A protein surface that mixes greasy side chains with histidines and lysines poses a problem of fit. A binder has to cover the nonpolar parts closely while leaving the polar groups either a partner or access to water. The site on dehydroascorbate reductase from flowering plants (Mesangiospermae) is such a surface, and most of it is presented by helices.

Target sequence, possibly a single domain of the enzyme: MTRGSKLFPSFVKFLKSKDPSDGTEQALLDELNTLEEHLKAHGPYVGGEKISAADLSLAPKLFHLEVALGHFKNWTIPESLSHVKNYMKVR

Starting binder, a 68-residue minibinder: QSRRERIEQLLSIMKEAKKNPEFRLRFAENGLDLEELVDEYEKAIDSGDEDKARDIFIDYLEVVYGAQ

All structures and binding effects described here are model predictions, and none is an experimental finding.

The binder met the target with its first and fourth helices. Helix 1 lay mainly along target V67, G70 and H71, while helix 4 stretched from target F72 and L15 across to F8 and H64. Each variant carried one binder mutation and was compared with the template, meaning the best design up to that point, which at first was the starting sequence.

Modelling of I58W against the target placed it far below the template. In helix 4, the isoleucine had rested against target L15 and the side chain of target K16. With tryptophan there, the model could not settle on a reliable complex, so the new contacts are unknown. The large, rigid indole probably did not fit a space that suited isoleucine, and I58 was kept.

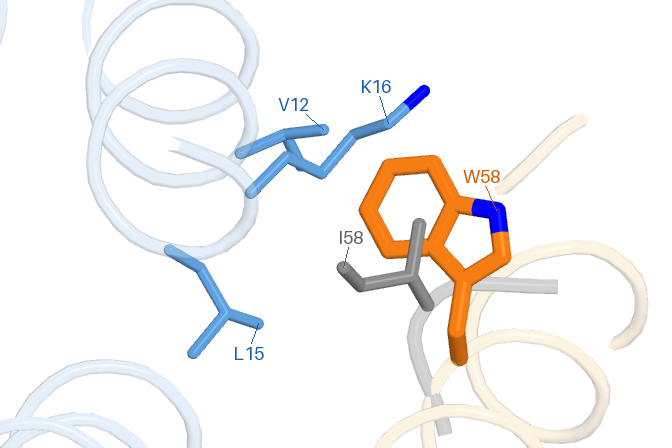
Close-up of I58W with target V12, L15 and K16, showing the old side chain in gray, the new one in orange and the target's residues in blue. Dashes in these pictures mark polar contacts in a single prediction; the discussion ignores those that don't recur across predictions.

For L61M, the computed outcome was negative for binding. This helix 4 leucine touched target F8, F11 and H64, whereas methionine retained F8 and H64 but lost F11. Both residues are nonpolar, so the difference was probably one of shape: a branched leucine can fill a recess that a slender, flexible methionine leaves partly empty. The leucine stayed.

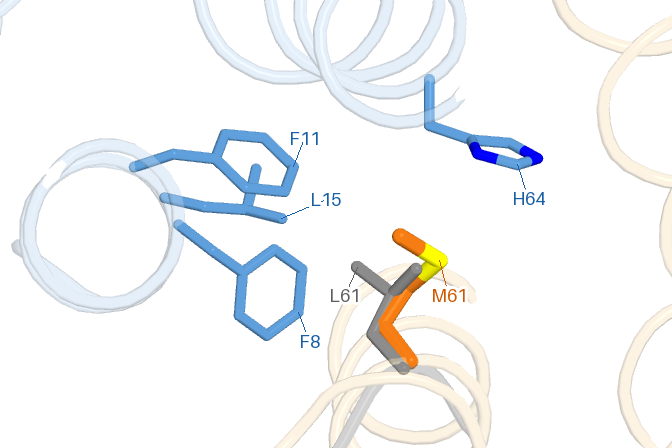
Close-up of L61M with target F8, F11, L15 and H64.

Carrying L10P, the binder formed a predicted interaction that roughly matched the template's. Leucine in helix 1 had covered target V67, A68, H71 and F72, and proline reached all but A68. Binder R3 and R6 lost their packing against the target, while binder Q9 gained a hydrogen bond to target H71, and binder I13 and Y41 met target V67 and F72, respectively. Proline usually disturbs a helix, but here the gains may have offset the losses. The mutation was not adopted.

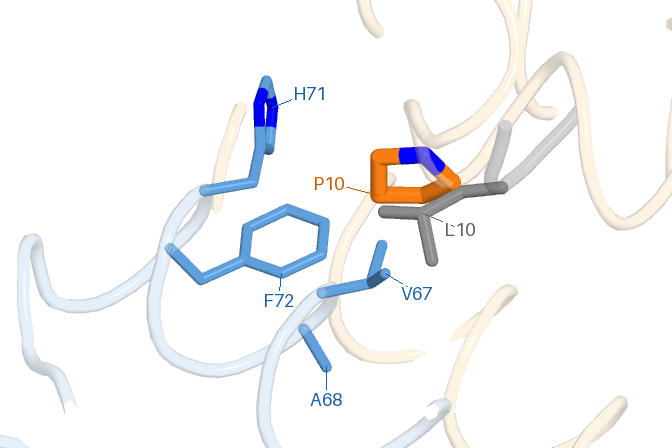
Close-up of L10P with target V67, A68, H71 and F72.

D33N gave essentially no change in predicted binding. The position lay in a binder loop, where neither aspartate nor asparagine made lasting contact with the target. Removing this negative charge seemed to matter little, and the template was unchanged.

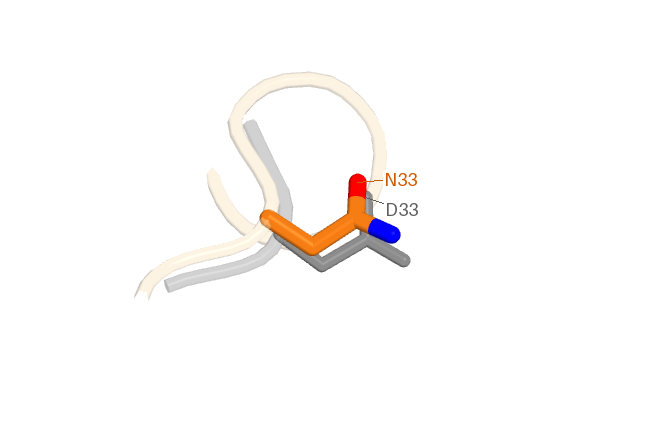
Close-up of D33N, with no target residue near enough to be drawn.

The binder was next altered by Y65H, and its modelled grip on the target tightened. Near the end of helix 4, tyrosine had lain against target F8, K61 and H64 and formed a hydrogen bond with H64. Histidine kept that bond and the contacts with F8 and K61, and exchanged packing against H64 for packing against target P60. Elsewhere, binder D51 gained a salt bridge to target K18. The smaller ring may have seated the helix better while still offering a polar partner to target H64. This variant became the template.

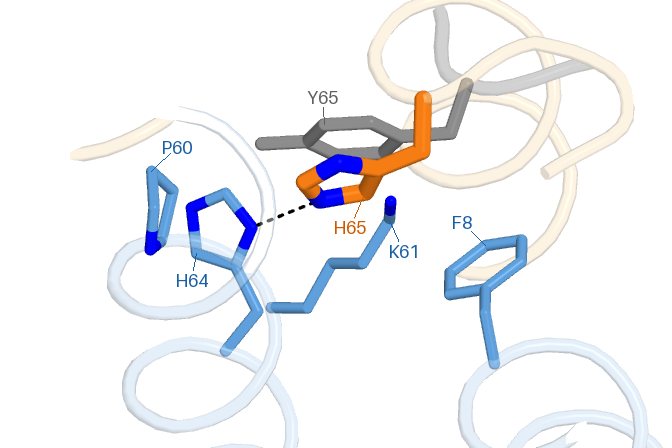
Close-up of Y65H with target F8, P60, K61 and H64.

The R6V variant was predicted to associate with the target far less readily than the new template. In helix 1, the arginine had lain over target G70 and H71 and donated a hydrogen bond to the G70 backbone. Valine touched target V67 and H71 but lost G70 altogether, and binder L10 slipped off target A68. A short hydrocarbon side chain cannot donate such a bond, which may explain part of the large loss. R6 was retained.

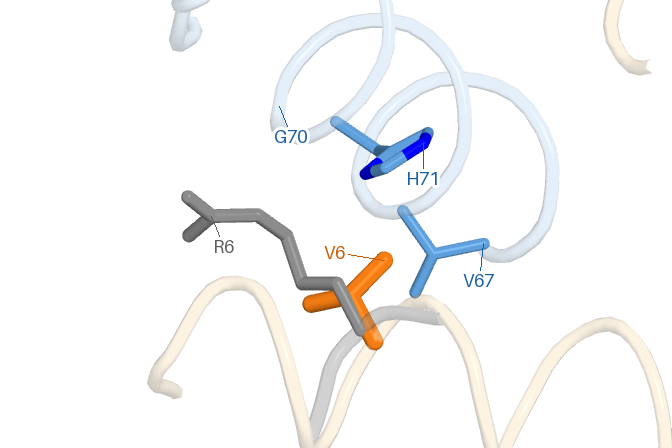
Close-up of R6V with target V67, G70 and H71.

Modelling placed Q9A level with the template. The helix 1 glutamine had leaned on target V67, which alanine only grazed, while binder E50 picked up packing against target H71. Since most of the side chain could go at little cost, its contact was probably peripheral. The mutation was not carried forward.

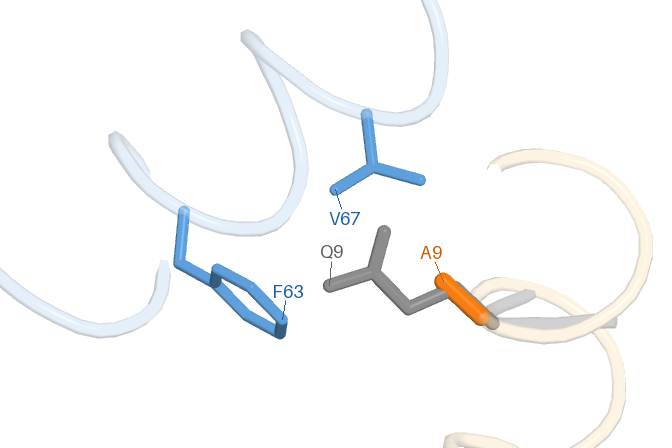
Close-up of Q9A with target F63 and V67.

When F23E was computed against the template, the outcome was positive for binding. Neither phenylalanine nor glutamate at this helix 2 position had a persistent contact with the target, so the interface contacts do not explain the gain. An effect on the binder's own fold or overall charge is possible but was not established. F23E joined Y65H in the template.

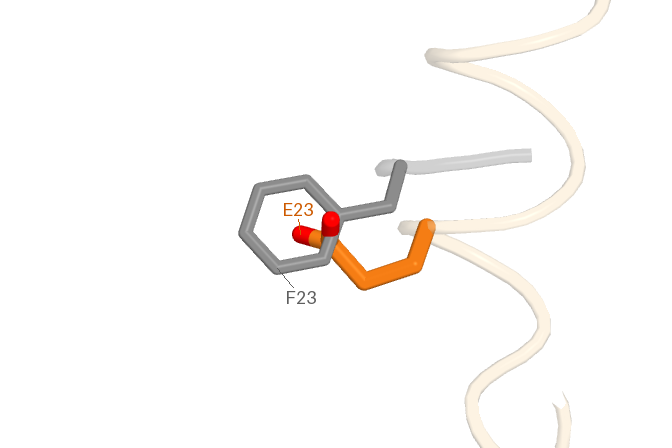
Close-up of F23E, with no target residue near enough to be drawn.

With I7V, the modelled interaction was about as strong as the template's. Isoleucine and valine at this helix 1 position both touched target H71. Valine is one methylene group smaller, and that extra carbon was apparently not needed to meet the ring. The template kept I7.

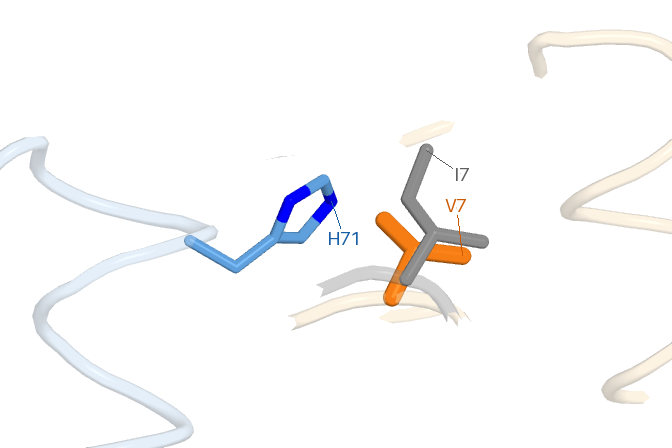
Close-up of I7V with target H71.

L61H made a far worse binder in the prediction. Of the leucine's partners, target F8, F11 and H64, histidine held on to F11 alone. Binder H65 also lost target F8 and P60, and binder L10 lost target H71, although binder F57 gained target L15. A flat, polar ring seemed poorly suited to this largely nonpolar recess. As with methionine, the result suggested that leucine's shape mattered, and L61 remained.

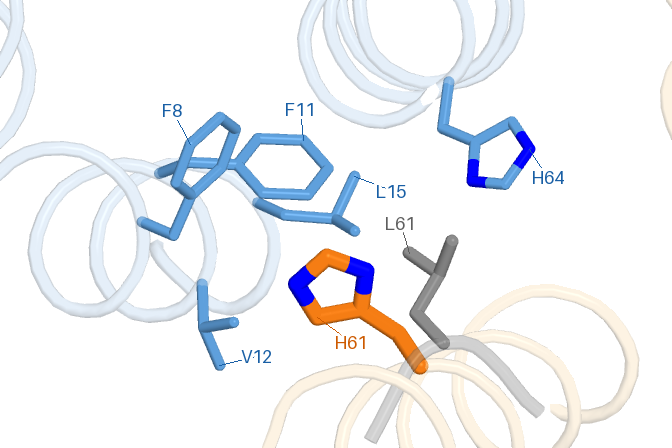
Close-up of L61H with target F8, F11, V12, L15 and H64.

The mutation E62R left the computed grip about as it was. This helix 4 glutamate had formed a salt bridge with target K16 in the starting design, but in the current template it simply rested against target F8. Arginine gave up that contact and brought its positive charge close to that of K16, while binder A67 came to touch F8. Either the repulsion was mild or the new contact made up for it. The mutation was set aside.

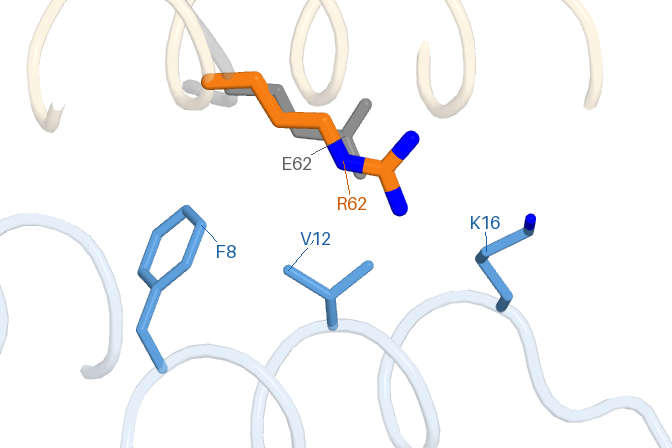
Close-up of E62R with target F8, V12 and K16.

The R6H variant was expected to associate less readily than the template. Like arginine, histidine lay against target G70 and H71, but its hydrogen bond went to the backbone of H71 instead of G70. It cost less than valine had, perhaps because it preserved more of the original arrangement. Both replacements lacked arginine's length, its full charge and its bond to G70, so any of these could have mattered. R6 stayed.

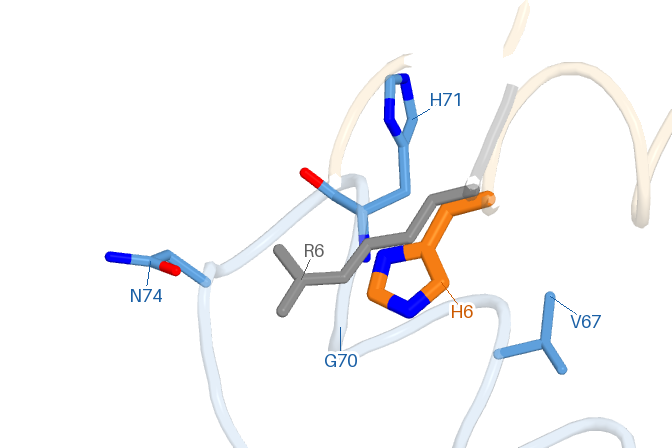
Close-up of R6H with target V67, G70, H71 and N74.

E62H came out even with the template in the model. Histidine touched target F8, just as glutamate did. Acidic, basic and largely neutral side chains had now fared alike here, which suggested that charge at this position counted for little despite the nearby target K16. The template was unchanged.

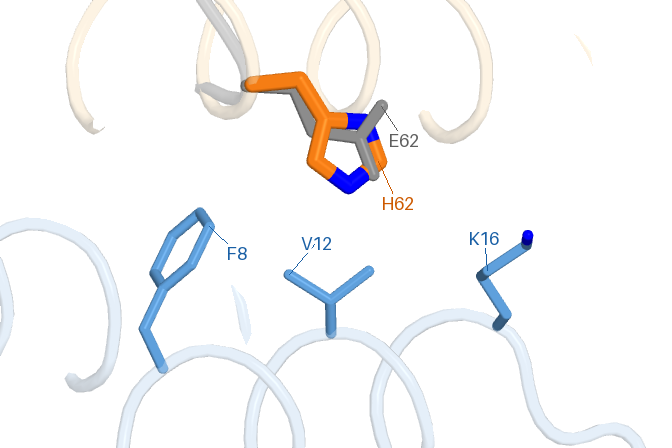
Close-up of E62H with target F8, V12 and K16.

For E50H, the calculated effect on binding was negative. The helix 4 glutamate had formed a hydrogen bond with target H71, whereas histidine merely brushed target H71 and F72. Binder L10 also lost target A68. A carboxylate is a good acceptor for the NH of a histidine ring, and the replacement probably could not reproduce that geometry. E50 was kept.

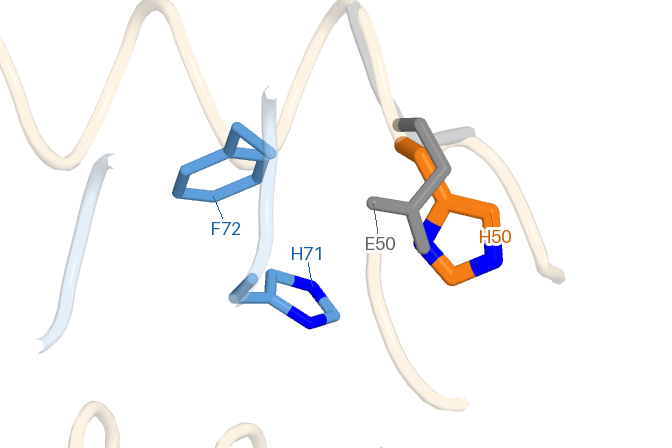
Close-up of E50H with target H71 and F72.

Carrying L10I, the binder made a stronger predicted interaction than the template did. Isoleucine retained target V67, H71 and F72 and gave up A68. Proline had touched the same residues without any benefit, so the contacts alone do not explain the improvement. Isoleucine, which branches closer to the backbone than leucine, may have fitted this patch more snugly while sparing the helix the disturbance of a proline. L10I entered the template alongside Y65H and F23E.

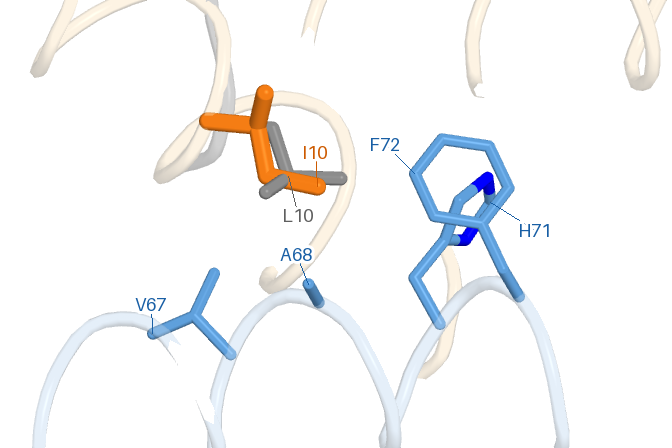
Close-up of L10I with target V67, A68, H71 and F72.

V38I brought no appreciable change in modelled binding. The position belonged to helix 3, and neither side chain stayed in touch with the target. A little more bulk away from the interface appeared harmless, but the mutation was not taken up.

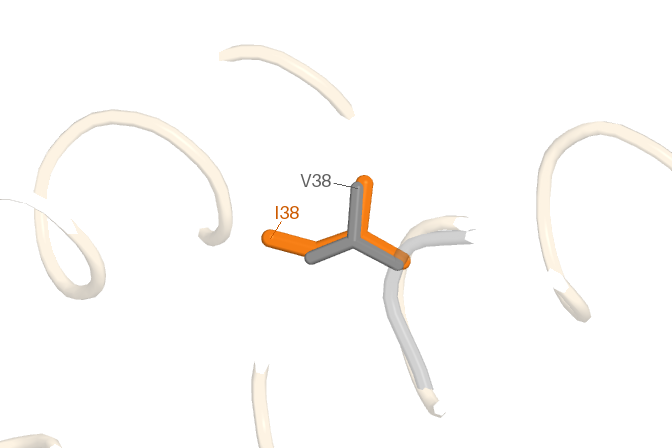
Close-up of V38I, with no target residue near enough to be drawn.

When the binder was altered by F57Y, its predicted grip loosened greatly. The helix 4 phenylalanine had sat against target A68. Tyrosine kept this contact and added a hydrogen bond to target H64, while binder E62 bridged to target K16 and binder H65 pressed against H64. In helix 1, however, binder Q9 lost target V67, and binder I10 lost target H71 and F72. Accommodating the hydroxyl probably displaced that helix, a reminder that a new hydrogen bond can cost more in packing than it returns. F57 was retained.

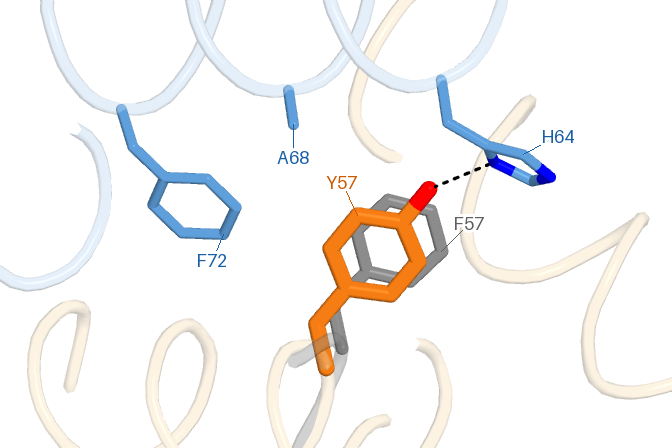
Close-up of F57Y with target H64, A68 and F72.

I7V, tried again on the template that now contained I10, was predicted to associate about as readily as that template. Valine once more preserved the contact with target H71. The change nearby in helix 1 had apparently not made this position more demanding, and I7 stayed.

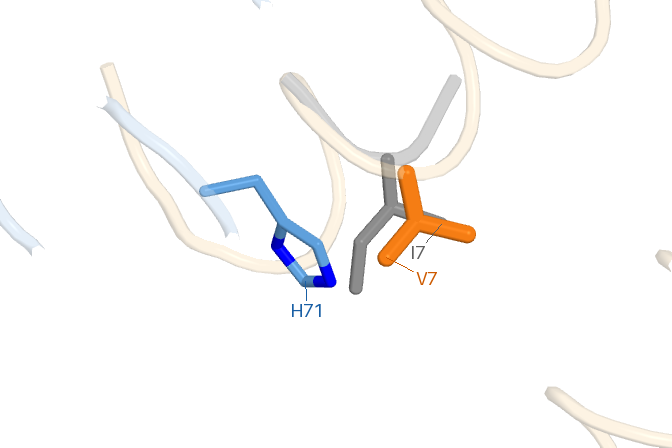
Close-up of I7V with target H71.

Modelling placed E50Y below the template. Tyrosine lost the glutamate's hydrogen bond to target H71 and only skimmed target H71 and F72. The salt bridge from binder D51 to target K18 disappeared, as did the contact of binder E62 with target F8. Histidine and tyrosine had both forfeited the bond to H71 without gaining firm packing, which pointed to the carboxylate as the useful feature. The mutation was rejected.

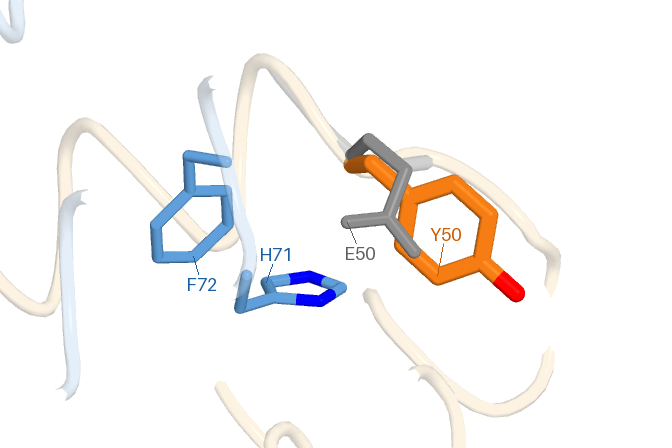
Close-up of E50Y with target H71 and F72.

The best design overall combined L10I+F23E+Y65H. Its predicted binding was far better than that of the starting design, and its interface was modelled with confidence.

Final binder sequence: QSRRERIEQILSIMKEAKKNPEERLRFAENGLDLEELVDEYEKAIDSGDEDKARDIFIDYLEVVHGAQ

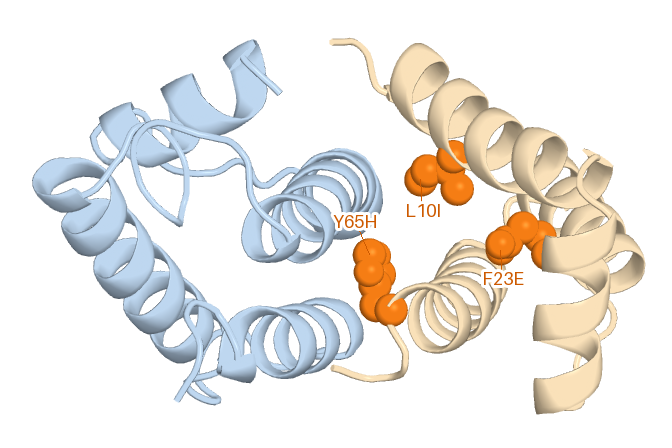
The whole final complex, with the target in pale blue, the binder in pale orange and the side chains that differ from the start as orange spheres.

For this target, the predictions favored closely fitted nonpolar side chains at the center of the interface. These were binder I10 against target V67, H71 and F72, binder F57 against target A68, binder I58 against target L15 and K16, and binder L61 among target F8, F11 and H64. Around them, the preferred polar residues were a glutamate at binder position 50 to bond with target H71, a histidine at 65 to bond with target H64 and reach P60, and a long arginine at 6 to lie over target G70 and H71. Glutamate was also favored over phenylalanine at binder position 23, for reasons the contacts did not reveal, while binder positions 7, 9, 33, 38 and 62 tolerated the mutations tried. The changes to avoid, according to the predictions, were a bulky ring at 58, a hydroxyl on the ring at 57, an unbranched or polar replacement at 61, a shorter side chain at 6, and an aromatic ring in place of the carboxylate at 50.